# Mutating a minibinder against UPF0102 protein CC_0143

The target is UPF0102 protein CC_0143; the sequence shown may be one domain of it.

Target sequence: MAAGVRQSRGTAARKVGRRAEVIAALWLMAKGYRILGFRLATPLGEIDLLAQRGKVLAVVEVKQRTTIEDALDAVKPTQRERLRRAATHLAAHRAGLRDLLVRLDLIAMAPGRPPRHLPDAWGGA

Starting binder sequence: MPRSRREKRAAFAREMLKIDERFGPSPLAADADPDDPEYLEAMRERHEAFEDAYRRIMDGDDDA

Backbone model:
Amino acid sequence: MAAGVRQSRGTAARKVGRRAEVIAALWLMAKGYRILGFRLATPLGEIDLLAQRGKVLAVVEVKQRTTIEDALDAVKPTQRERLRRAATHLAAHRAGLRDLLVRLDLIAMAPGRPPRHLPDAWGGA
Amino acid sequence: MPRSRREKRAAFAREMLKIDERFGPSPLAADADPDDPEYLEAMRERHEAFEDAYRRIMDGDDDA
């Protein structure tokens, strides 16, 4: 079983959380993604990262957890649905993004380990 | 004198943080109307800032 590491968030983690999201963005750029947004506030919730590669518009959630299972559980089903709708709505209002396939991804992070990028982490659900 | 891709990514990440600080915590709550003109304009401005930074830093064209 892959050792996906989760880091708990506390009061100080608000600023550390942004650092984790920057590291995740660097990881995505190294994989060929174009970063289109960072910590986007939308009426349906905050999107940690919005990125594009090819015909995919990835809505990426970054979680610091010790295991992949904990990172997956940190994003609740209602939040998943809201994030997909937020990205779809945002894409509909920007030329060049309208035809992209919205995909909800997870990046799981732990100190001292490389990020774990799980494309389509919840299987479209 | 072109920067390496690694150097460009690092420079873009720094610019990403500056954009986040410039726009700050958005006052738009999750309950706001997604068709609110102020929200749409703020999102457009933020997106354009990312496009401008990408073009300047990642595209590697110094004349742009």

Structures and outcomes here are computed, not measured: each change in binding reflects how a structure prediction model rates that variant's interface.

## D20E

Q: The starting design is the first running best. Binder residue 20 lies in helix 1, and D20E lengthens its acidic side chain. What happens to predicted binding?

A: The modelled interface deteriorates, so the starting design remains the running best. Asp20 forms salt bridges with target Arg18 and Arg39 and rests against target Phe38. Glu20 keeps all of these and adds a salt bridge with target Arg14. On contacts alone this looks like a gain, so they do not explain the result.

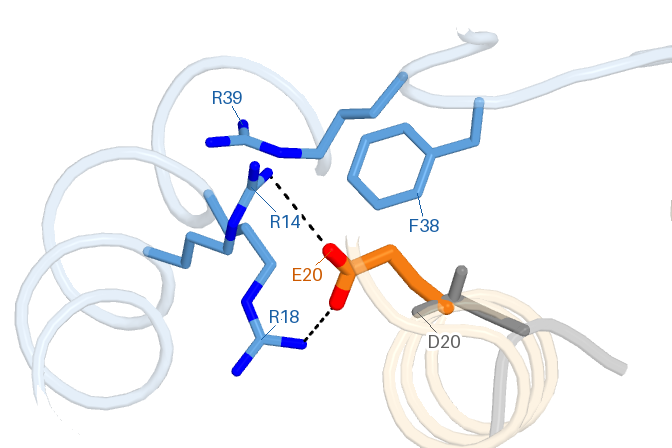
Close-up of D20E, with the old side chain gray, the new one orange and target residues Arg14, Arg18, Phe38 and Arg39 blue. In every panel, a dashed line is a polar contact in that particular model; some don't hold up in repeat predictions, and the text doesn't count them.

## A29P/M43Q/H47L

Q: One mutation falls in the binder's loop (A29P) and two in helix 2 (M43Q and H47L). How does this variant compare with the running best?

A: The modelled interface improves greatly, and all three mutations are carried forward. Ala29 only grazes target Thr42 and Pro43, and Pro29 makes no lasting contact. Met43 lies against target Leu40 and Leu90, whereas the Gln43 side chain hydrogen-bonds to the backbone of target Ala41. His47 touches target Leu36 and Arg94; Leu47 instead meets Leu40, Leu90 and Arg94, probably a good match because leucine is nonpolar like two of those neighbors. Elsewhere, binder Leu28 gains contact with target Ala41 and Thr42, and the Tyr54 side chain gains a hydrogen bond to the backbone of target Tyr33. The three mutations are not tested apart, so none can claim the credit.

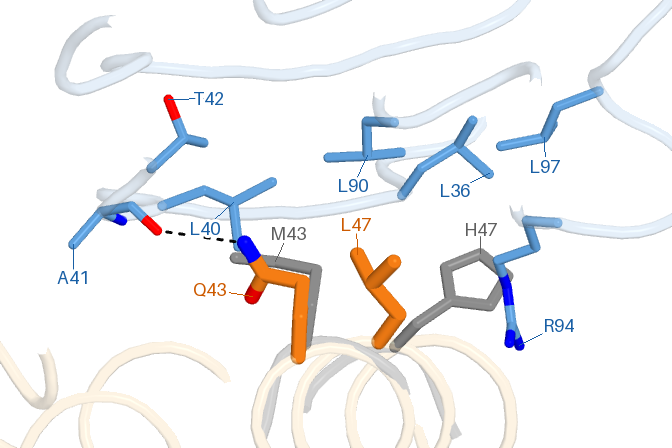
Close-up of H47L and M43Q with target residues Leu36, Leu40, Ala41, Thr42, Leu90, Arg94 and Leu97.

## A10E/F12K/L17Q/D33M

Q: Three mutations replace nonpolar residues of helix 1 with charged or polar ones, and D33M does the reverse in the loop. What is the effect?

A: This variant is expected to reduce affinity sharply, and the running best stands. Before the change, Phe12 sits against target Met29 and Ile35, Leu17 against target Arg18, Val22 and Phe38, and Ala10 and Asp33 touch the target only lightly. Afterwards the model gives no reliable placement, so the new contacts cannot be read. Putting a charged lysine where Phe12 met nonpolar side chains is a plausible contributor, though the four mutations are not separated.

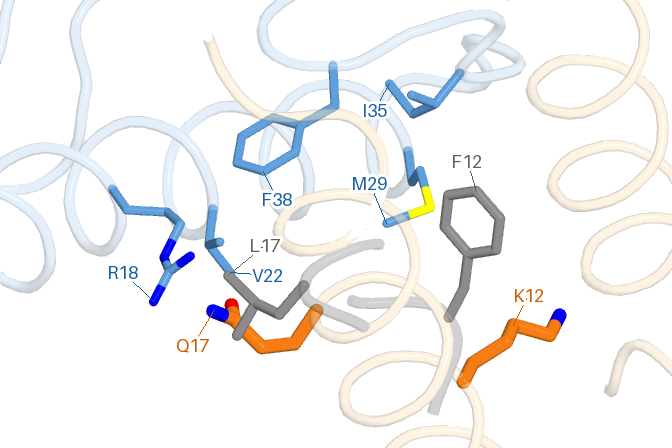
Close-up of L17Q and F12K, the variant laid onto the earlier design's pose, with target residues Arg18, Val22, Met29, Ile35 and Phe38.

## F12Q/D20T/Q43V/L47F

Q: Two mutations sit in helix 1 (F12Q and D20T) and two in helix 2 (Q43V and L47F). Does the running best change?

A: No: the modelled interface deteriorates. The binder also adopts a different pose. Gln12 now touches target Phe38 instead of Met29 and Ile35. Thr20 has no charge, and the salt bridge Asp20 made with target Arg18 is gone. Val43 lies against target Trp27, Ala30 and Lys31, and Phe47 against Ile23, Leu26, Trp27 and Pro115, far from the residues Leu47 met. With the whole pose changed, the result cannot be pinned on one position.

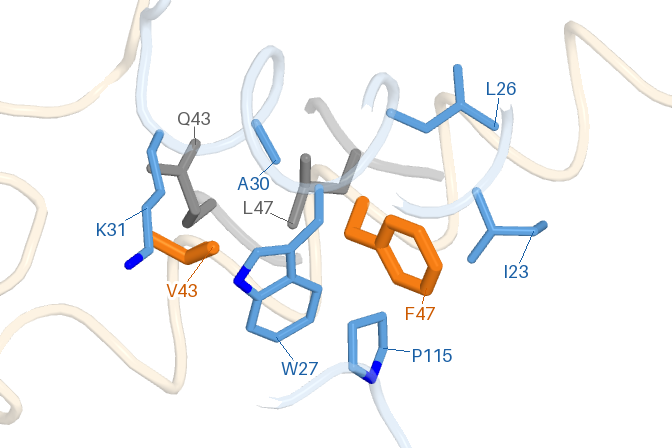
Close-up of L47F and Q43V, the old binder laid onto the new pose, with target residues Ile23, Leu26, Trp27, Ala30, Lys31 and Pro115.

## A13F/R46Y/Y54M

Q: A13F enlarges a small residue in helix 1, while R46Y and Y54M alter helix 2. How does the prediction respond?

A: Predicted affinity falls steeply, and nothing is carried forward. Ala13 touches target Leu26; Phe13 reaches Arg19 and Val22 instead, and the pose shifts. Tyr46 keeps contact with target Leu40, but its side chain hydrogen-bonds to the backbone of Phe38 rather than Arg39. Met54 retains target Met29 and Ile35 but loses Arg34 and the hydrogen bond to the Tyr33 backbone. Binder Arg9 also loses Met29 and Ala30. A bulky phenylalanine in alanine's place may push the helix aside, but the variant does not isolate that effect.

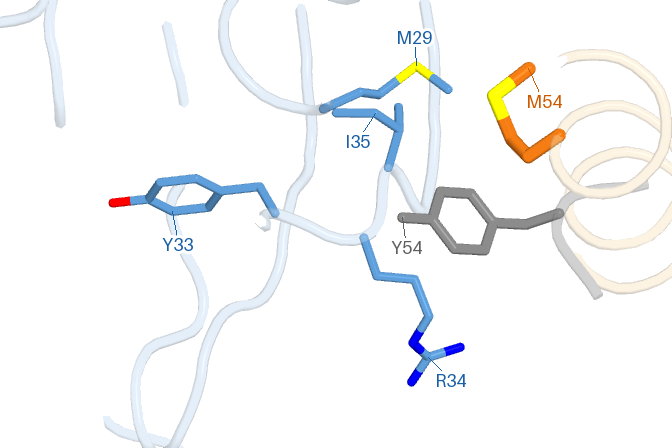
Close-up of Y54M with target residues Met29, Tyr33, Arg34 and Ile35.

## R9L

Q: Near the start of helix 1, R9L swaps a long charged side chain for a shorter nonpolar one. What does this single mutation do?

A: It is expected to reduce affinity by a large margin, leaving the running best in place. Arg9 lies along target Met29 and Ala30. Leu9 keeps Met29, adds Leu26 and loses Ala30, while binder Leu17 loses target Phe38. The shorter side chain may simply reach less far, though the contact changes look modest for so large a drop.

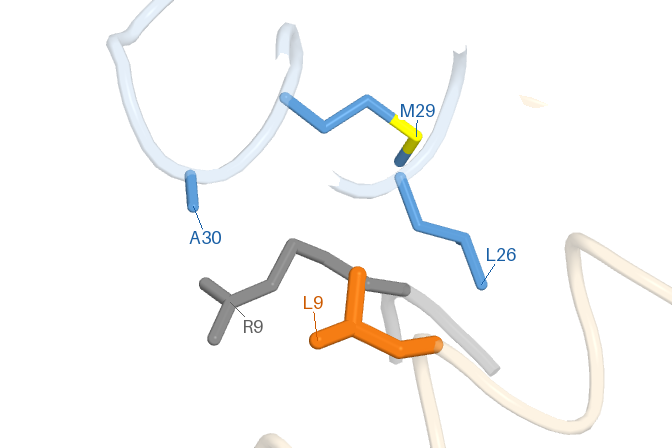
Close-up of R9L with target residues Leu26, Met29 and Ala30.

## A32L/L47K/D59A

Q: A32L lies in the loop, and L47K and D59A lie in helix 2. Is this variant an advance on the running best?

A: It is not; the modelled interface deteriorates severely. In the running best, Ala32 touches target Pro43, Leu47 contacts Leu40, Leu90 and Arg94, and Asp59 forms a salt bridge with Arg34. The variant has no trustworthy pose to compare. Charge offers a likely partial reason: L47K brings a positive group towards target Arg94, and D59A removes the negative partner of Arg34.

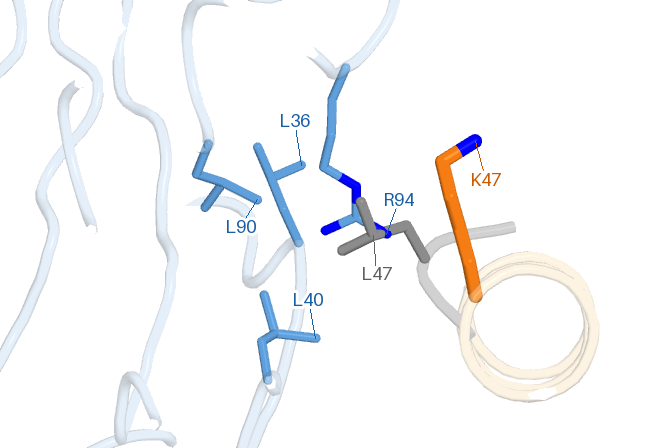
Close-up of L47K with target residues Leu36, Leu40, Leu90 and Arg94.

## F12Y/M16I/S26N

Q: F12Y and M16I are conservative mutations in helix 1, and S26N is a polar swap in the loop. Where does the prediction go?

A: The modelled interface deteriorates, and the running best is unchanged. Tyr12 keeps target Met29, and its side chain hydrogen-bonds to the backbone of Ile35. Ile16 holds on to target Phe38 and gains Ile35, but loses Val22 and Ala25, which the longer Met16 reaches. Residue 26 brushes target Ala41 either way. In helix 2, Tyr54 loses its hydrogen bond to the Tyr33 backbone, Met58 loses Met29, and Asp59 loses its salt bridge with Arg34. These losses fit the outcome, but cannot be assigned to one mutation.

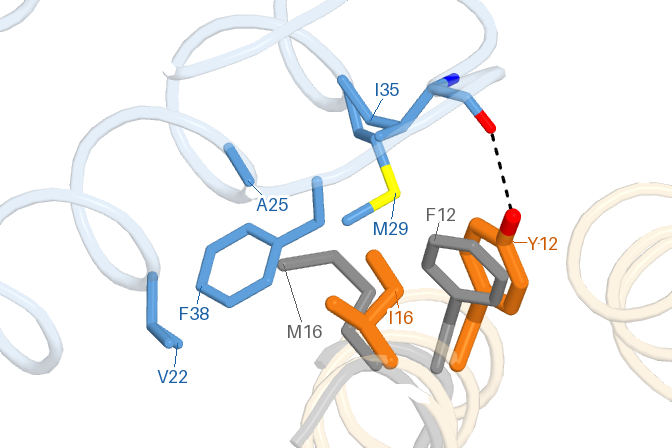
Close-up of M16I and F12Y with target residues Val22, Ala25, Met29, Ile35 and Phe38.

## R9N/A13L/F50V

Q: R9N and A13L change helix 1, while F50V trims an aromatic residue in helix 2. What is predicted?

A: A large loss of affinity is expected, so the running best is retained. It has Arg9 against target Met29 and Ala30, Ala13 against Leu26, and Phe50 against Leu36, Gly37 and Phe38. The model cannot place the variant with confidence. Losing the size and aromatic ring of Phe50 may contribute, but this combination alone cannot show it.

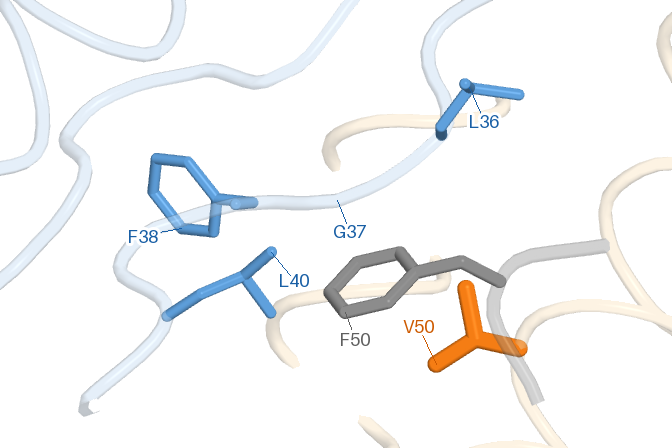
Close-up of F50V, the variant laid onto the earlier design's pose, with target residues Leu36, Gly37, Phe38 and Leu40.

## A13S/Q43N/L47V

Q: Each of these mutations is small: A13S in helix 1, and Q43N and L47V in helix 2. How much do they matter together?

A: A great deal: the modelled interface deteriorates sharply, and the running best stays. There, Ala13 meets target Leu26, the Gln43 side chain hydrogen-bonds to the Ala41 backbone, and Leu47 touches Leu40, Leu90 and Arg94. Asn43 and Val47 are both shorter than the residues they replace, which may weaken those contacts. With no dependable pose, that remains a guess.

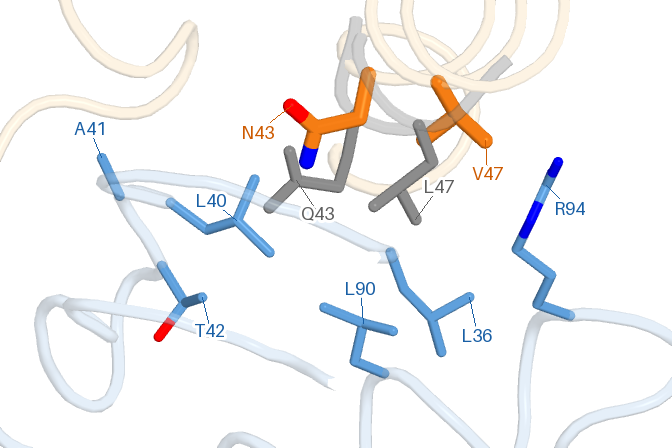
Close-up of L47V and Q43N, the variant laid onto the earlier design's pose, with target residues Leu36, Leu40, Ala41, Thr42, Leu90 and Arg94.

## F50V

Q: Here F50V, in helix 2, is made alone on the running best. What does it do by itself?

A: By itself it is expected to reduce affinity greatly, and it is not kept. Val50 still touches target Leu36, Gly37 and Phe38, and even gains Ile35. Elsewhere, binder Leu17 loses Phe38, and Gln43 loses its hydrogen bond to the Ala41 backbone. Valine is smaller and not aromatic, so it probably fills this spot less well even while touching the same neighbors.

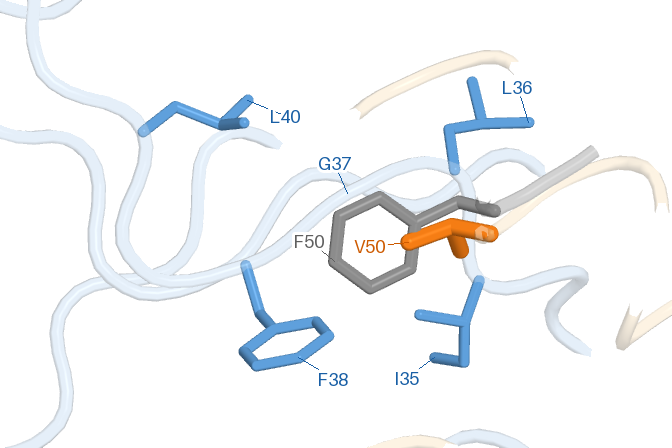
Close-up of F50V with target residues Ile35, Leu36, Gly37, Phe38 and Leu40.

## A10V/F12V/E51Y/M58Q

Q: A10V and F12V alter helix 1; E51Y and M58Q alter helix 2. Does the combination help or hurt?

A: It hurts badly in the prediction, and the running best holds. Before mutation, Ala10 makes slight contact with target Leu26, Phe12 sits against Met29 and Ile35, Glu51 forms a salt bridge with Arg94, and Met58 touches Met29. The variant's own contacts are unknown because its modelled placement is unreliable. E51Y removes the negative charge that pairs with Arg94, one possible cause among four mutations.

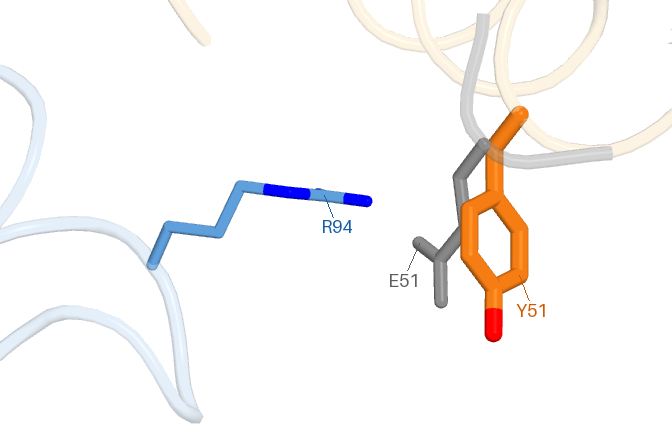
Close-up of E51Y, the variant laid onto the earlier design's pose, with target residue Arg94.

## Y54D

Q: Y54D puts a short acidic side chain in place of a large aromatic one in helix 2. What follows?

A: The modelled interface holds roughly level, and the mutation is not carried forward. Tyr54 touches target Met29, Arg34 and Ile35, and its side chain hydrogen-bonds to the Tyr33 backbone. Asp54 keeps only Arg34, now with a salt bridge. Binder Gln43 gains target Leu90, while Met58 loses Met29. The new pairing of opposite charges may offset the lost contacts.

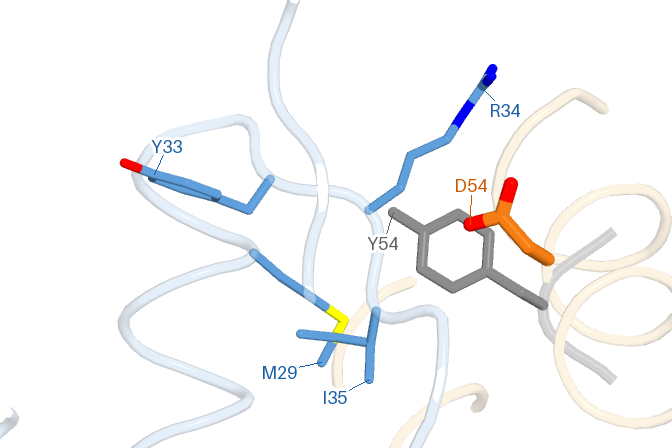
Close-up of Y54D with target residues Met29, Tyr33, Arg34 and Ile35.

## L17W/E21Q/L47E/Y54Q

Q: L17W and E21Q change helix 1, and L47E and Y54Q change helix 2. How does this variant fare?

A: Predicted affinity drops heavily, so the running best survives. It has Leu17 against target Arg18, Val22 and Phe38, Glu21 in a salt bridge with Arg18, Leu47 against Leu40, Leu90 and Arg94, and Tyr54 near Met29, Arg34 and Ile35. No convincing pose replaces these contacts. E21Q gives up the charge that pairs with Arg18, which may be part of the loss.

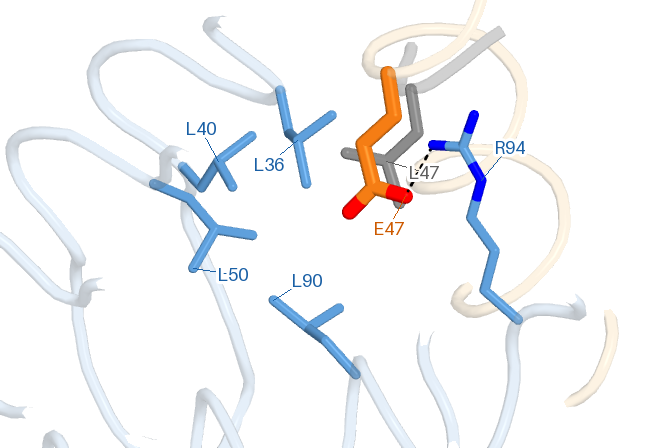
Close-up of L47E with target residues Leu36, Leu40, Leu50, Leu90 and Arg94.

## R9V/A32D/E48H/F50G

Q: The mutations are R9V in helix 1, A32D in the loop, and E48H and F50G in helix 2. What does the model make of them?

A: The modelled interface deteriorates by a wide margin, and none of the four is kept. In the running best, Arg9 lies along target Met29 and Ala30, Ala32 touches Pro43, Glu48 has a faint contact with Arg94, and Phe50 covers Leu36, Gly37 and Phe38. The variant's pose is too uncertain to interpret. F50G removes an entire aromatic side chain, a likely but unproven contributor.

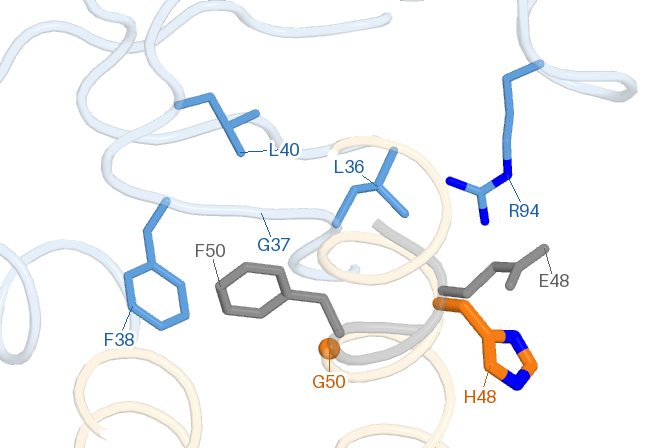
Close-up of F50G and E48H with target residues Leu36, Gly37, Phe38, Leu40 and Arg94.

## F50A

Q: F50A cuts the helix 2 phenylalanine down to a methyl group, with nothing else changed. What is the result?

A: This single mutation is expected to reduce affinity greatly, and the running best remains. Phe50 rests against target Leu36, Gly37 and Phe38; the model no longer places Ala50 reliably. Alanine offers far less nonpolar surface, which probably explains much of the loss.

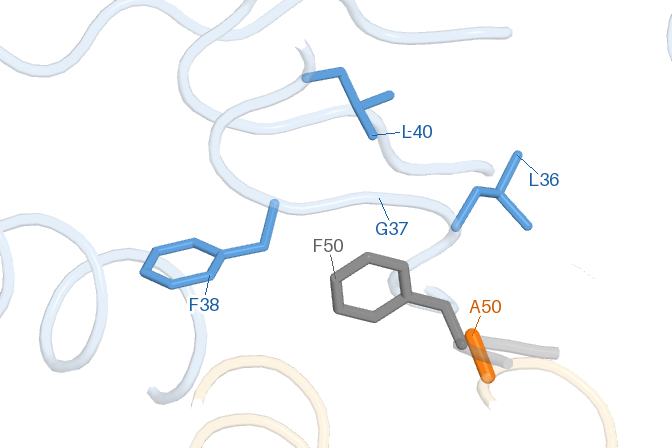
Close-up of F50A, the variant laid onto the earlier design's pose, with target residues Leu36, Gly37, Phe38 and Leu40.

## R9M/D20E/E21D/P34I

Q: Three mutations sit in helix 1 (R9M, D20E and E21D) and one in the loop (P34I). How does the set compare with the running best?

A: The modelled interface improves, and all four mutations are carried forward. Met9 keeps target Met29 and Ala30 and adds Leu26. Glu20 keeps its salt bridge with Arg18, adds one with Arg14, and touches Phe38 and Arg39. Asp21 preserves the salt bridge with Arg18. Ile34 keeps Pro43 and His89 and adds Leu44, a contact that suits its nonpolar side chain. Binder Arg5 gains a side-chain hydrogen bond to the Met29 backbone, while Leu40 loses His93. D20E alone does worse on the starting design, so the gain belongs to the set.

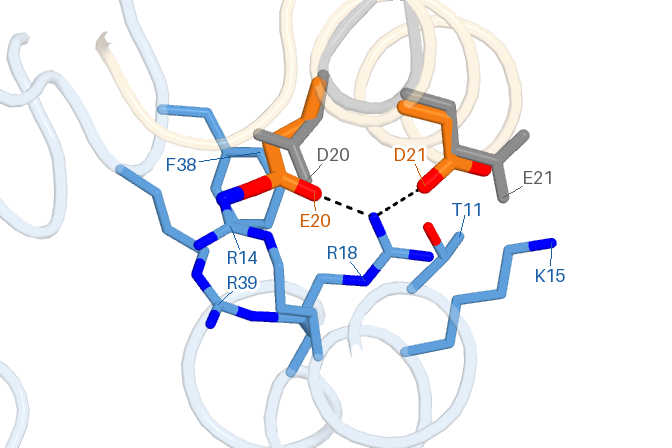
Close-up of D20E and E21D with target residues Thr11, Arg14, Lys15, Arg18, Phe38 and Arg39.

## E20L/L28F/I34V/E51D

Q: E20L is in helix 1, L28F and I34V are in the loop, and E51D is in helix 2. What does this variant do to the new running best?

A: It is expected to reduce affinity strongly, and the running best is kept. That design has Glu20 in salt bridges with target Arg14 and Arg18, Leu28 against Ala41, Thr42 and Pro43, Ile34 against Pro43, Leu44 and His89, and Glu51 in a salt bridge with Arg94. The variant yields no pose worth reading. E20L discards a negative charge facing two arginines, a reasonable suspect that is not isolated here.

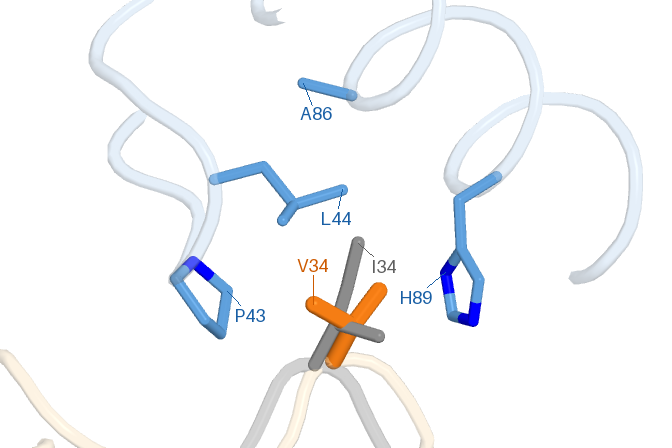
Close-up of I34V with target residues Pro43, Leu44, Ala86 and His89.

## A32E

Q: A32E places a longer, acidic side chain in the loop and is made alone. What changes?

A: The modelled interface improves, and the mutation is carried forward. Ala32 touches target Pro43; Glu32 gives up that contact and forms a salt bridge with Arg82. Elsewhere, Glu20 gains a salt bridge with Arg39, Pro29 gains Pro43, and Tyr54 gains Ile35. Opposite charges meeting at Arg82 are the likeliest reason.

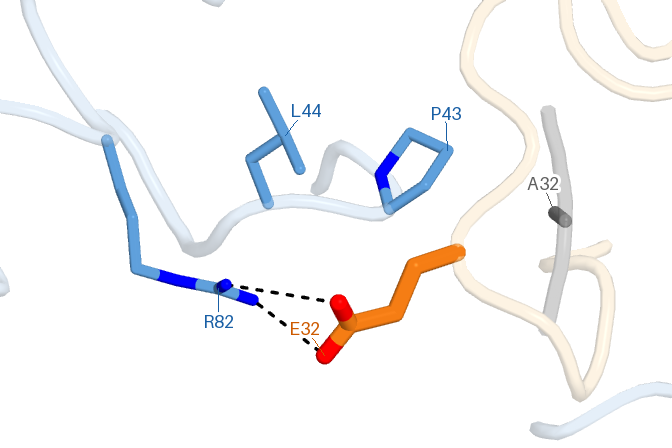
Close-up of A32E with target residues Pro43, Leu44 and Arg82.

## The resulting design

The A32E variant is the best design overall, and its predicted interface is far better than that of the starting design.

Final binder sequence: MPRSRREKMAAFAREMLKIEDRFGPSPLPADEDIDDPEYLEAQRERLEAFEDAYRRIMDGDDDA

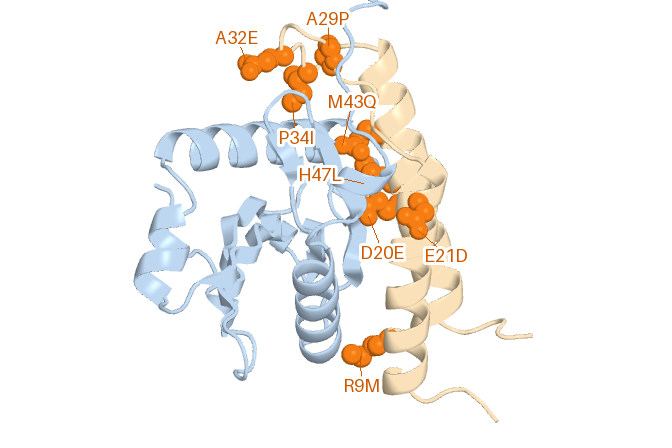
The whole final complex, target pale blue and binder pale orange, with the side chains that differ from the start shown as orange spheres.

## What this target wants from a binder

The clearest lesson is at binder position 50. The predictions favor phenylalanine against target Leu36, Gly37 and Phe38, since valine and alanine each cost a great deal alone.

On helix 1, they favor a nonpolar face: Phe12, Ala13, Met16 and Leu17 meet a largely nonpolar patch that includes Leu26, Met29 and Phe38. Replacements there fail only in combinations, so each position's share is uncertain. Position 9 seems to want a long side chain: leucine fails alone, while methionine appears in an improved set.

Around this patch the target is rich in arginine, and acidic residues suit it. Glu32 facing Arg82 is supported by a single mutation. Acids at 20, 21, 51 and 59 pair with other arginines, but the choice between Asp and Glu at 20 depends on context.

In helix 2, Leu47 and Gln43 arrive together in a much improved variant, and every later combination that replaces either does worse. Position 54 is more forgiving, with Tyr and Asp about equal. The predictions advise against shrinking Phe50, and give reason for caution about removing acids that face arginines or adding positive charge beside Arg94.